# Side-chain recognition between a nanobody and YgaV

The target was the putative HTH-type transcriptional regulator YgaV from Ferrimicrobium.

Target sequence: MENLEELRKEYELLVSVMCKALNEPKRLLILTLLGERPHTVSDLVEEIGSPQANISQHLAILRDRGLVKATREGTSVTYSLSHQQILTVIATLREVMHDEVGHKQRLFATYVDPTPDTEAS

Starting nanobody, numbered sequentially rather than by an antibody scheme: QVQLQESGGGLVQPGGSLRLSCAASGFNSGIYSMSWVRQAPGEGREWVSSINLWLGKQYYDDSVKGRFTIARDNVKNTLYLLMDSLKSDDTAVYYCTTRFVSQPPDEPPGVWGQGTQVTVSS

A model of the two together, with the target as the first chain:
């Protein structure tokens, strides 16, 4: 009762705070871009090609969940990752997804590699 | 464990071309970017070019822009640096490096190769 019920409550918090923040492709892209360097909203608009209001809304969601932080320097606000480890989570999810997709392709499809070796460079 | 091995260096005349290769073993999706860094005799290490593997973006130092091209073969897990219009001040040992997603952008690269010598001389 105690340990399993406590774990279930922790998972409810994990889902509401972290997993739902990651349940949006644009927020994953924002996190990925911020892993490279801090960005302003204008930088992210240019990179992602979405309207500023949409980018700002996603940043607010990420900030409210503690995944990004805003630093004001004069009239400029830059965003950075609060926890670099979020990219490790994303990388692990991509690895799992890639392994599963690769497994299904080998079971159900003929594979022909369209990329020749080093001659094409 | 990621290991890097550079090759393709050599002696070339000014204006010539070389292609450097960096073979990566133990490659995984946790590698965020790969870079070329060079070190001339008596000098510090100088960043040359990077490719962000997640974003698909290439970056170049101003001194090599337009002359060097960074590229990656995803099938072979090999990083290339195509160097054209080589100059004597491109002479250096060239290193391949990786940066993992766990590394903040202000930290040094995590894995380095042993380097390959490029000499541009008449």
């Amino acid at each position: 009762m105690e340990n399993l019920e406590e774990l279930r409550k922790e998972y409810e918090l994990l889902v509401s705070v972290m997993c739902k923040a990651l349940n949006e492709p644009k927020r994953l892209l924002i996190l990925t871009l911020l892993g490279e360097r801090p960005h302003t909203v204008s930088d992210l608009v240019e990179e992602i090609g979405s309207p500023q209001a949409n980018i700002s809304q996603h940043l607010a969601i990420l900030r409210d969940r503690g995944l990004v932080k805003a630093t004001r320097e004069g009239t400029s606000v830059t965003y950075s990752l609060s926890h670099q480890q979020i990219l490790t989570v994303i990388a692990t999810l991509r690895e799992v997804m890639h392994d599963e997709v690769g497994h299904k392709q080998r079971l159900f499809a003929t594979y022909v590699d369209p990329t020749p070796d080093t001659e094409a460079s | 464990q990621v290991q890097l091995q550079e090759s393709g260096g050599g002696l070339v005349q000014p204006g010539g071309s070389l292609r450097l290769s960096c073979a990566a073993s133990g490659f995984n999706s946790g590698i965020y970017s790969m870079s070329w860094v060079r070190q001339a005799p008596g000098e510090g290490r100088e960043w040359v070019s990077s490719i962000n593997l997640w974003l698909g973006k290439q970056y170049y130092d101003d001194s090599v822009k337009g002359r060097f091209t960074i590229a990656r073969d995803n099938v072979k897990n090999t990083l290339y640096l195509l160097m054209d219009s080589l100059k004597s001040d491109d002479t250096a040992v060239y290193y391949c490096t990786t940066r993992f997603v766990s590394q903040p952008p202000d930290e040094p690269p995590g894995v380095w190769g042993q380097g390959t010598q490029v000499t541009v001389s008449s």

All structures and shifts in binding were predicted by computation, and none was confirmed by measurement.

## CDR2 against the target's Ile90 and Arg94

The first mutant carried Trp54Tyr, in CDR2 of the nanobody, where the tryptophan lay against Thr32, Ile90, Ala91 and Arg94 of the target. Predicted binding was greatly diminished relative to the starting design, which served as the reference. The mutant could not be placed reliably on the target, suggesting that a single aromatic ring could not stand in for the broad indole.

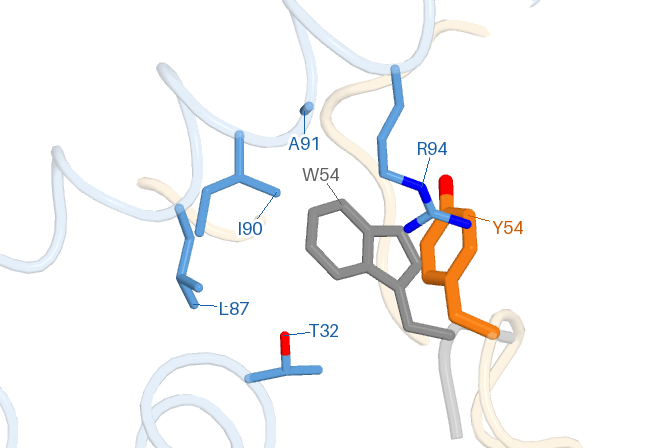
Trp54Tyr laid onto the reference pose, with the old side chain gray, the new one orange, and target residues Thr32, Leu87, Ile90, Ala91 and Arg94 blue. Here and below, any dashes link polar atoms that lie close in one sampled model; the text follows the consensus of the predictions, so the two can differ.

Trp54Leu offered the same patch an aliphatic side chain in place of the indole. The modelled interaction suffered severely, and no dependable binding geometry emerged. Leucine is hydrophobic, but probably lacked the flat area needed to span these residues.

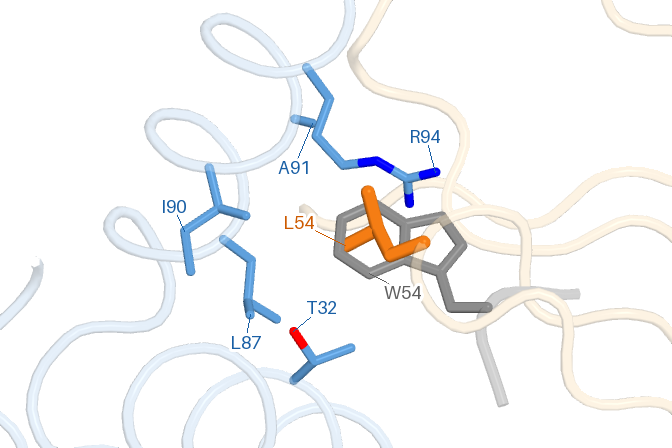
Trp54Leu beside target residues Thr32, Leu87, Ile90, Ala91 and Arg94.

Trp54Glu put an acid where the indole had met the target's Arg94 and its neighbours. Grafting it onto the reference was predicted to loosen the grip greatly. The mutant's placement was uncertain, but any attraction to the arginine presumably could not repay the loss of nonpolar contact.

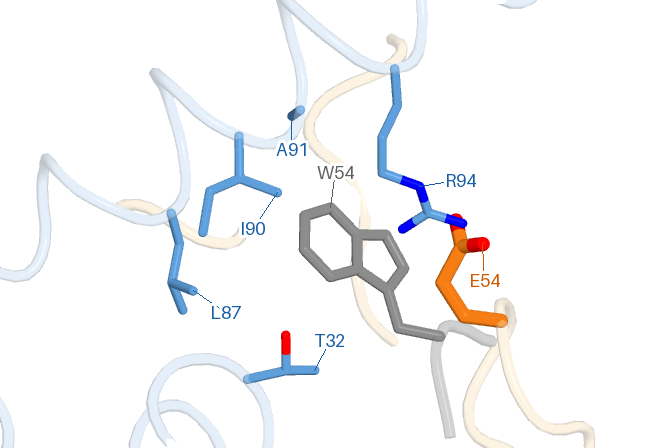
Trp54Glu laid onto the reference pose, near target residues Thr32, Ile90, Ala91 and Arg94.

## CDR1 near the target's Glu95

Ser29Tyr enlarged a CDR1 residue that only grazed Ala91 and Glu95 of the target. The computed association was stronger than in the reference, and this mutant took over that role. The tyrosine lay along the target's Ala91, Arg94, Glu95 and His98 and formed a hydrogen bond with the histidine. Its ring apparently covered helical surface beyond the reach of serine.

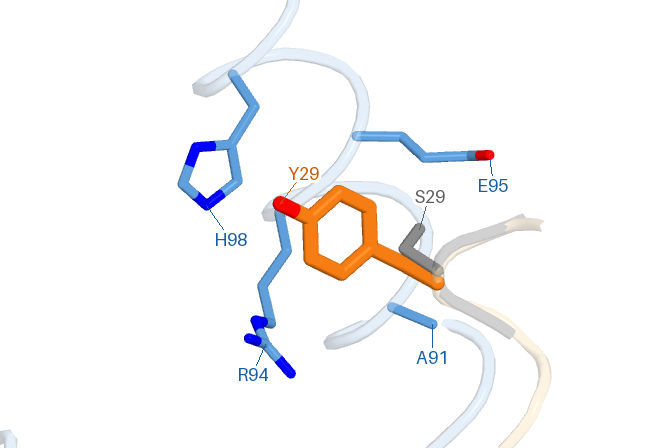
Ser29Tyr beside target residues Ala91, Arg94, Glu95 and His98.

## Nonpolar and polar contacts of CDR2

Trp54Leu was next made with Tyr29 present, in a reference whose indole touched the target's Thr32, Leu87, Ile90, Ala91 and Arg94. Its predicted binding was judged far worse. Again the complex could not be modelled with confidence, so the added CDR1 contact did not seem to make the tryptophan dispensable.

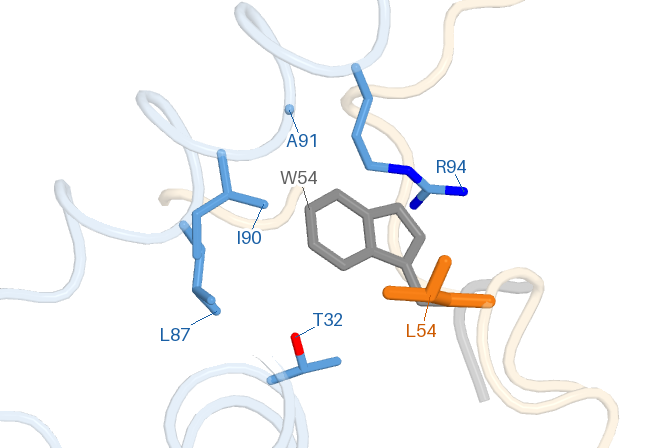
Trp54Leu laid onto the pose of the Tyr29 reference, near target residues Thr32, Leu87, Ile90, Ala91 and Arg94.

Asn52Lys replaced a CDR2 amide that was hydrogen-bonded to the target's Glu36. Set against the reference, the mutant was expected to bind far more weakly, and it yielded no trustworthy arrangement on the target. Although lysine complements glutamate in charge, it may have been too long for a site that suited a short amide.

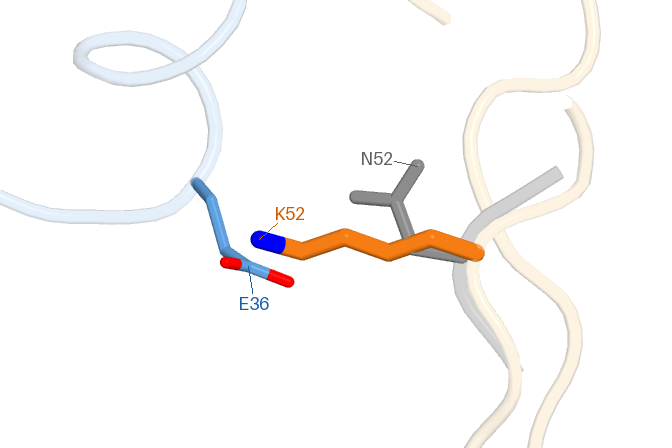
Asn52Lys laid onto the reference pose, near target residue Glu36.

## CDR1 near the target's Ala91

Gly30His added a side chain where CDR1 had only brushed Ala91 of the target. Predicted binding was enhanced, and the change joined Tyr29 in the reference. The nanobody shifted, with the imidazole resting against the target's Thr88, Ala91 and Thr92 and hydrogen-bonding to Thr92. The gain plausibly came from filling space that glycine had left empty.

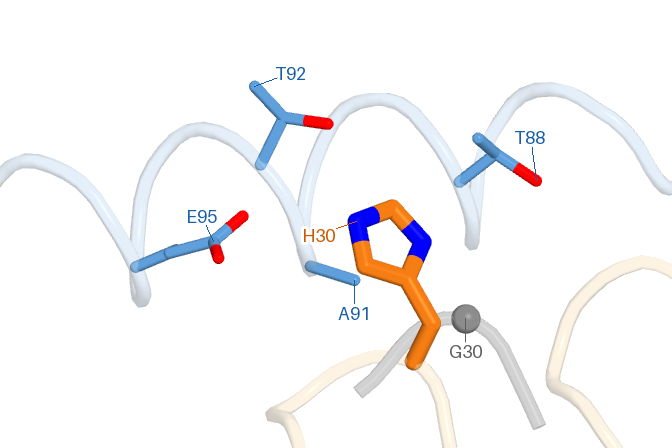
Gly30His beside target residues Thr88, Ala91, Thr92 and Glu95.

His30Trp then presented a larger ring to the same stretch of helix. The modelled interaction was essentially unaffected, and histidine was retained. Tryptophan kept contact with the target's Thr88 and Ala91 but gave up Thr92 for a hydrogen bond to Glu95, in what appeared to be an even trade.

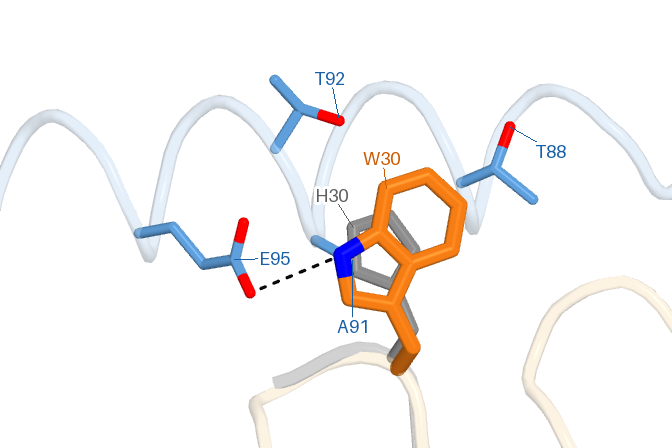
His30Trp beside target residues Thr88, Ala91, Thr92 and Glu95.

## The target surface from Thr32 to Glu36

Tyr32Phe removed the hydroxyl from a CDR1 tyrosine that touched the target's Gly35 and Glu36 and hydrogen-bonded to the target backbone at Thr32 and Glu36. Introducing it improved the computed grip, and the mutant became the reference. In a shifted pose, the phenyl ring met the target's Thr32, Gly35, Glu36 and Leu87, while the nanobody's Trp54 lost touch with Leu87. A buried hydroxyl must shed its water, so its hydrogen bonds may have been worth less than the new seating of the ring.

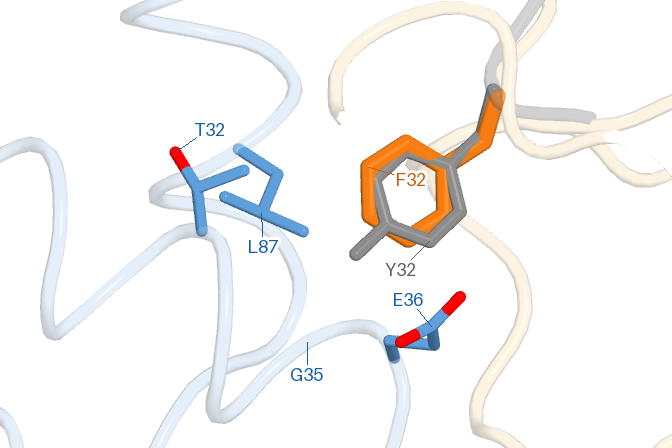
Tyr32Phe beside target residues Thr32, Gly35, Glu36 and Leu87.

Leu55Trp enlarged a CDR2 residue that rested on Thr32, Leu33 and Glu36 of the target. The predicted association was weaker than in the reference. Tryptophan touched the same residues, while the nanobody's Arg99 gained a hydrogen bond to the target's Glu36 backbone and its Val101 reached the target's Ala91. These contacts did not explain the loss, though the bulky ring may have fitted awkwardly.

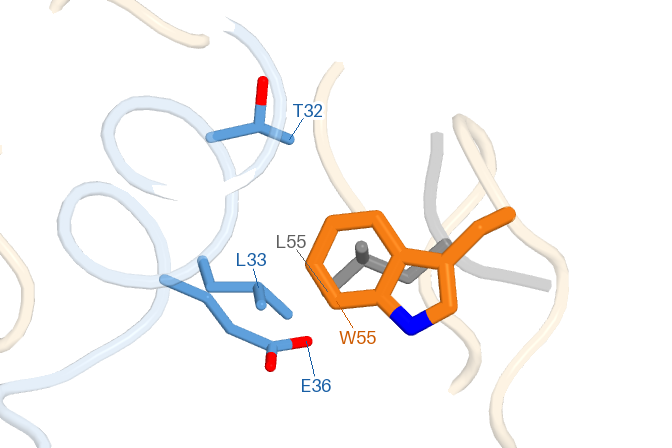
Leu55Trp beside target residues Thr32, Leu33 and Glu36.

Phe32Leu removed the CDR1 ring that spanned the target's Thr32, Gly35, Glu36 and Leu87. Its computed binding was judged worse than that of the reference. Leucine merely skimmed Gly35 and Glu36, and the nanobody's Leu55 lost contact with Glu36. The hydrogen bond from its Arg99 appeared again, but seemingly could not make up for the missing ring.

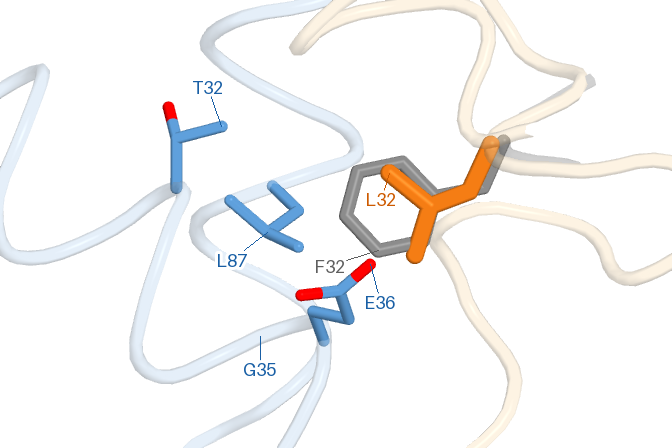
Phe32Leu beside target residues Thr32, Gly35, Glu36 and Leu87.

Phe32Val put a still shorter side chain in place of that ring. Against the reference, this mutant was expected to bind far more weakly. Valine made no lasting contact, and the nanobody's Trp54, Leu55 and Gln103 lost their respective contacts with the target's Arg94, Glu36 and Gln84. Leaving this site unfilled appeared to unsettle the other loops as well.

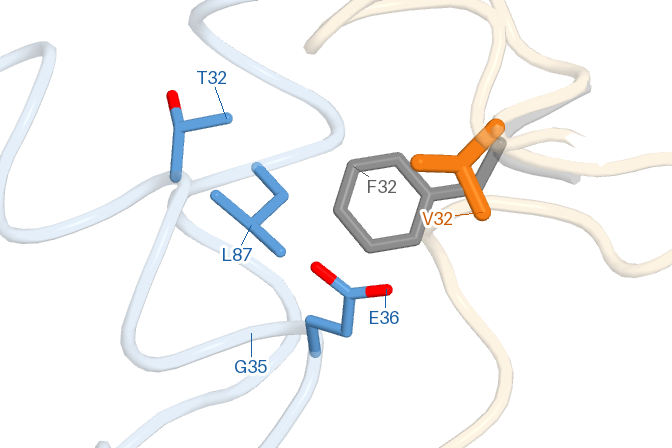
Phe32Val beside target residues Thr32, Gly35, Glu36 and Leu87.

Leu55Ile moved the branch point of the side chain lying on the target's Thr32, Leu33 and Glu36. Predicted binding was essentially unaffected, and leucine stayed. Isoleucine reached the same residues, which suggested that moderate size mattered more here than exact shape.

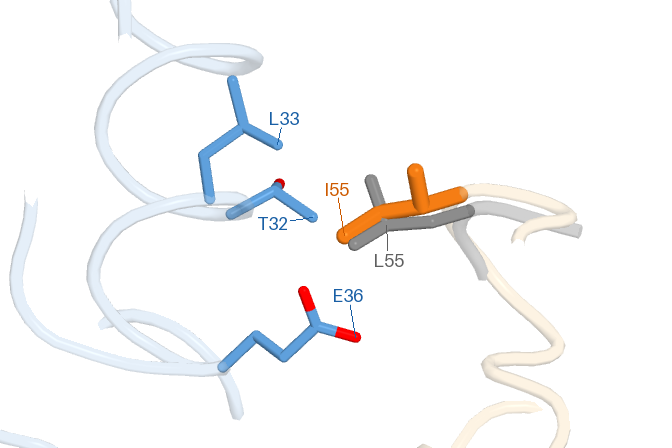
Leu55Ile beside target residues Thr32, Leu33 and Glu36.

## The target helix from Gln84 to His98

Tyr29Phe altered the CDR1 residue that now lay against the target's Arg94, Glu95 and His98, with a hydrogen bond to His98. The modelled interaction neither benefited nor suffered appreciably, so tyrosine was kept. Phenylalanine preserved the packing without the hydrogen bond, implying that the ring supplied most of the value of this position.

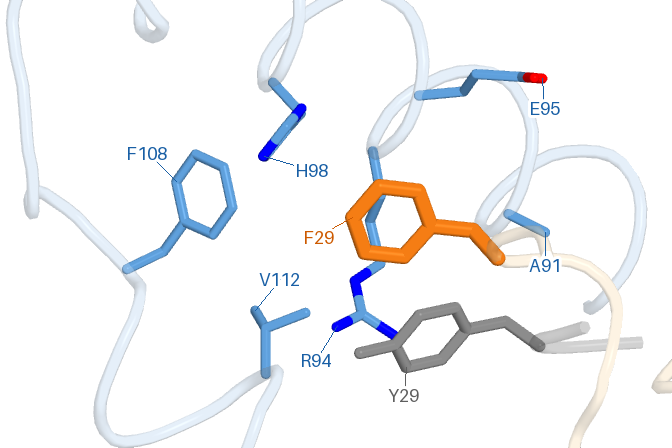
Tyr29Phe with target residues including Ala91, Arg94, Glu95 and His98.

Val101Leu lengthened a CDR3 residue that sat against the target's Leu87 and Thr88 and hydrogen-bonded through its own backbone to Gln84. Grafting it onto the reference loosened the predicted grip. Leucine kept the backbone bond and Leu87 but lost Thr88, while the nanobody's Arg99 bonded to the target's Glu36 backbone. The compact, beta-branched valine probably fitted the helix face more closely.

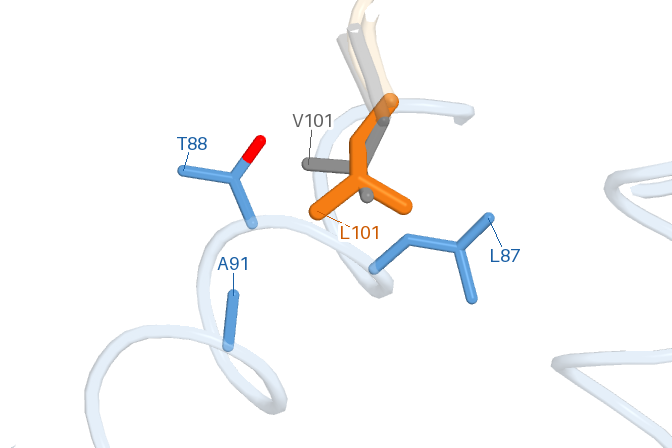
Val101Leu beside target residues Leu87, Thr88 and Ala91.

## CDR2 at the target's Glu36

Asn52Gly deleted the side chain that both touched and hydrogen-bonded to Glu36 of the target. The computed association was far weaker than in the reference. Glycine held no persistent contact, and the nanobody's Pro105 also parted from Glu36. Together with the lysine mutant, this pointed to a need for a short, well-placed hydrogen-bond donor.

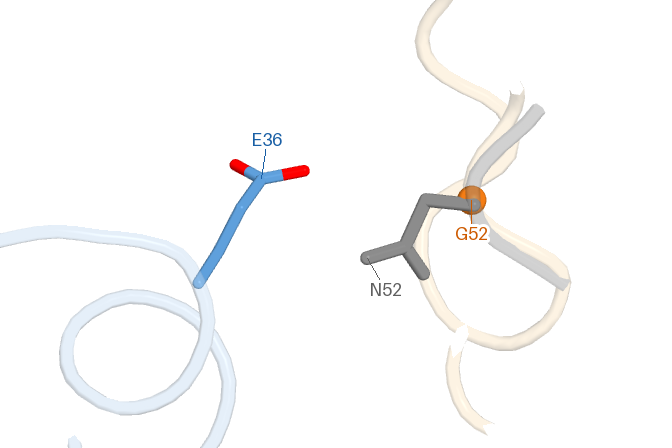
Asn52Gly beside target residue Glu36.

## CDR1 at the target's Thr88 and Ala91

His30Phe substituted a nonpolar ring for the imidazole, which in the current reference contacted the target's Thr88 and Ala91. Its predicted binding was judged about equivalent, and histidine remained. The pose shifted, phenylalanine met the target's Thr88, Ala91 and Thr92, and the nanobody's Arg99 bonded to the Glu36 backbone. Histidine's polar atoms therefore seemed inessential.

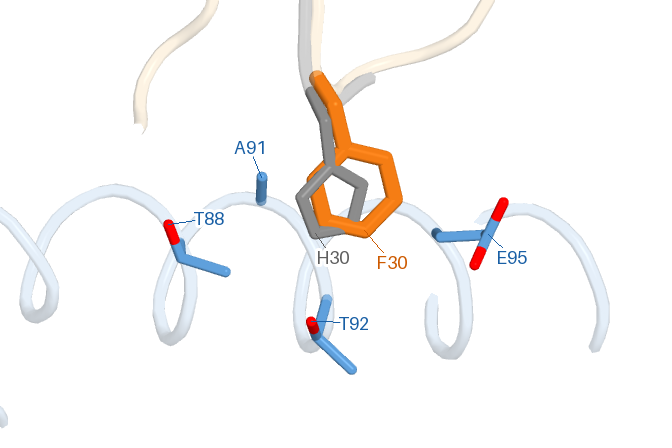
His30Phe beside target residues Thr88, Ala91, Thr92 and Glu95.

His30Val placed a small branched residue where the imidazole met the target's Thr88 and Ala91. Compared with the reference, the mutant was expected to bind more weakly. Valine reached only Ala91, although the nanobody's Arg99 again gained its hydrogen bond. Every ring tried here had extended to Thr88, so valine probably fell short.

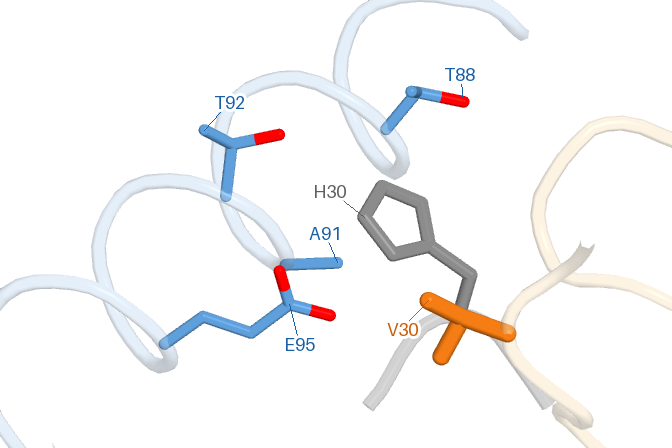
His30Val beside target residues Thr88, Ala91, Thr92 and Glu95.

## The interface as a whole

The best design combined Ser29Tyr, Gly30His and Tyr32Phe, all in CDR1. It was predicted to bind far better than the starting nanobody, and its interface was modelled with confidence.

Final sequence: QVQLQESGGGLVQPGGSLRLSCAASGFNYHIFSMSWVRQAPGEGREWVSSINLWLGKQYYDDSVKGRFTIARDNVKNTLYLLMDSLKSDDTAVYYCTTRFVSQPPDEPPGVWGQGTQVTVSS

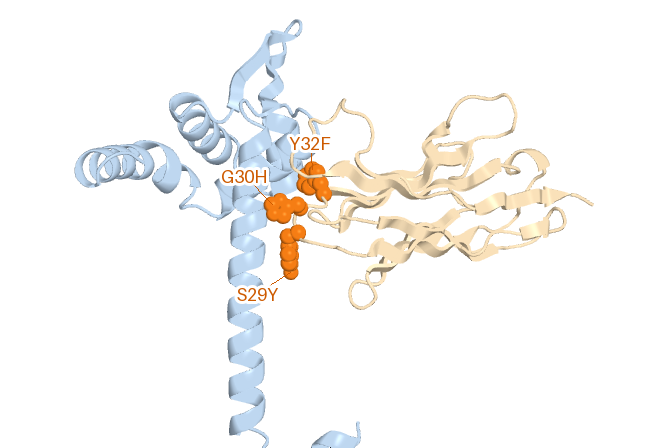
The final complex, with the target pale blue, the nanobody pale orange, and the side chains that differ from the start as orange spheres.

The predictions favored aromatic rings on the nanobody: tyrosine or phenylalanine at position 29, histidine, phenylalanine or tryptophan at 30, phenylalanine at 32, and tryptophan at 54. More compact residues were preferred elsewhere, with asparagine at 52 to engage the target's Glu36, leucine or isoleucine at 55, and valine at 101. The final model also paired the nanobody's Lys57 with the target's Glu47 in a salt bridge, Tyr59 and Pro105 with Glu36, and the Gln103 backbone with Gln84, although no mutant tested those positions.

The predictions weighed most heavily against replacing Trp54 or Asn52 and against shrinking position 32 to valine. They also disfavored leucine at 32, glycine or valine at 30, serine at 29, and added bulk at 55 or 101. In CDR1, rings that covered the target's helices appeared to count for more than additional hydrogen bonds.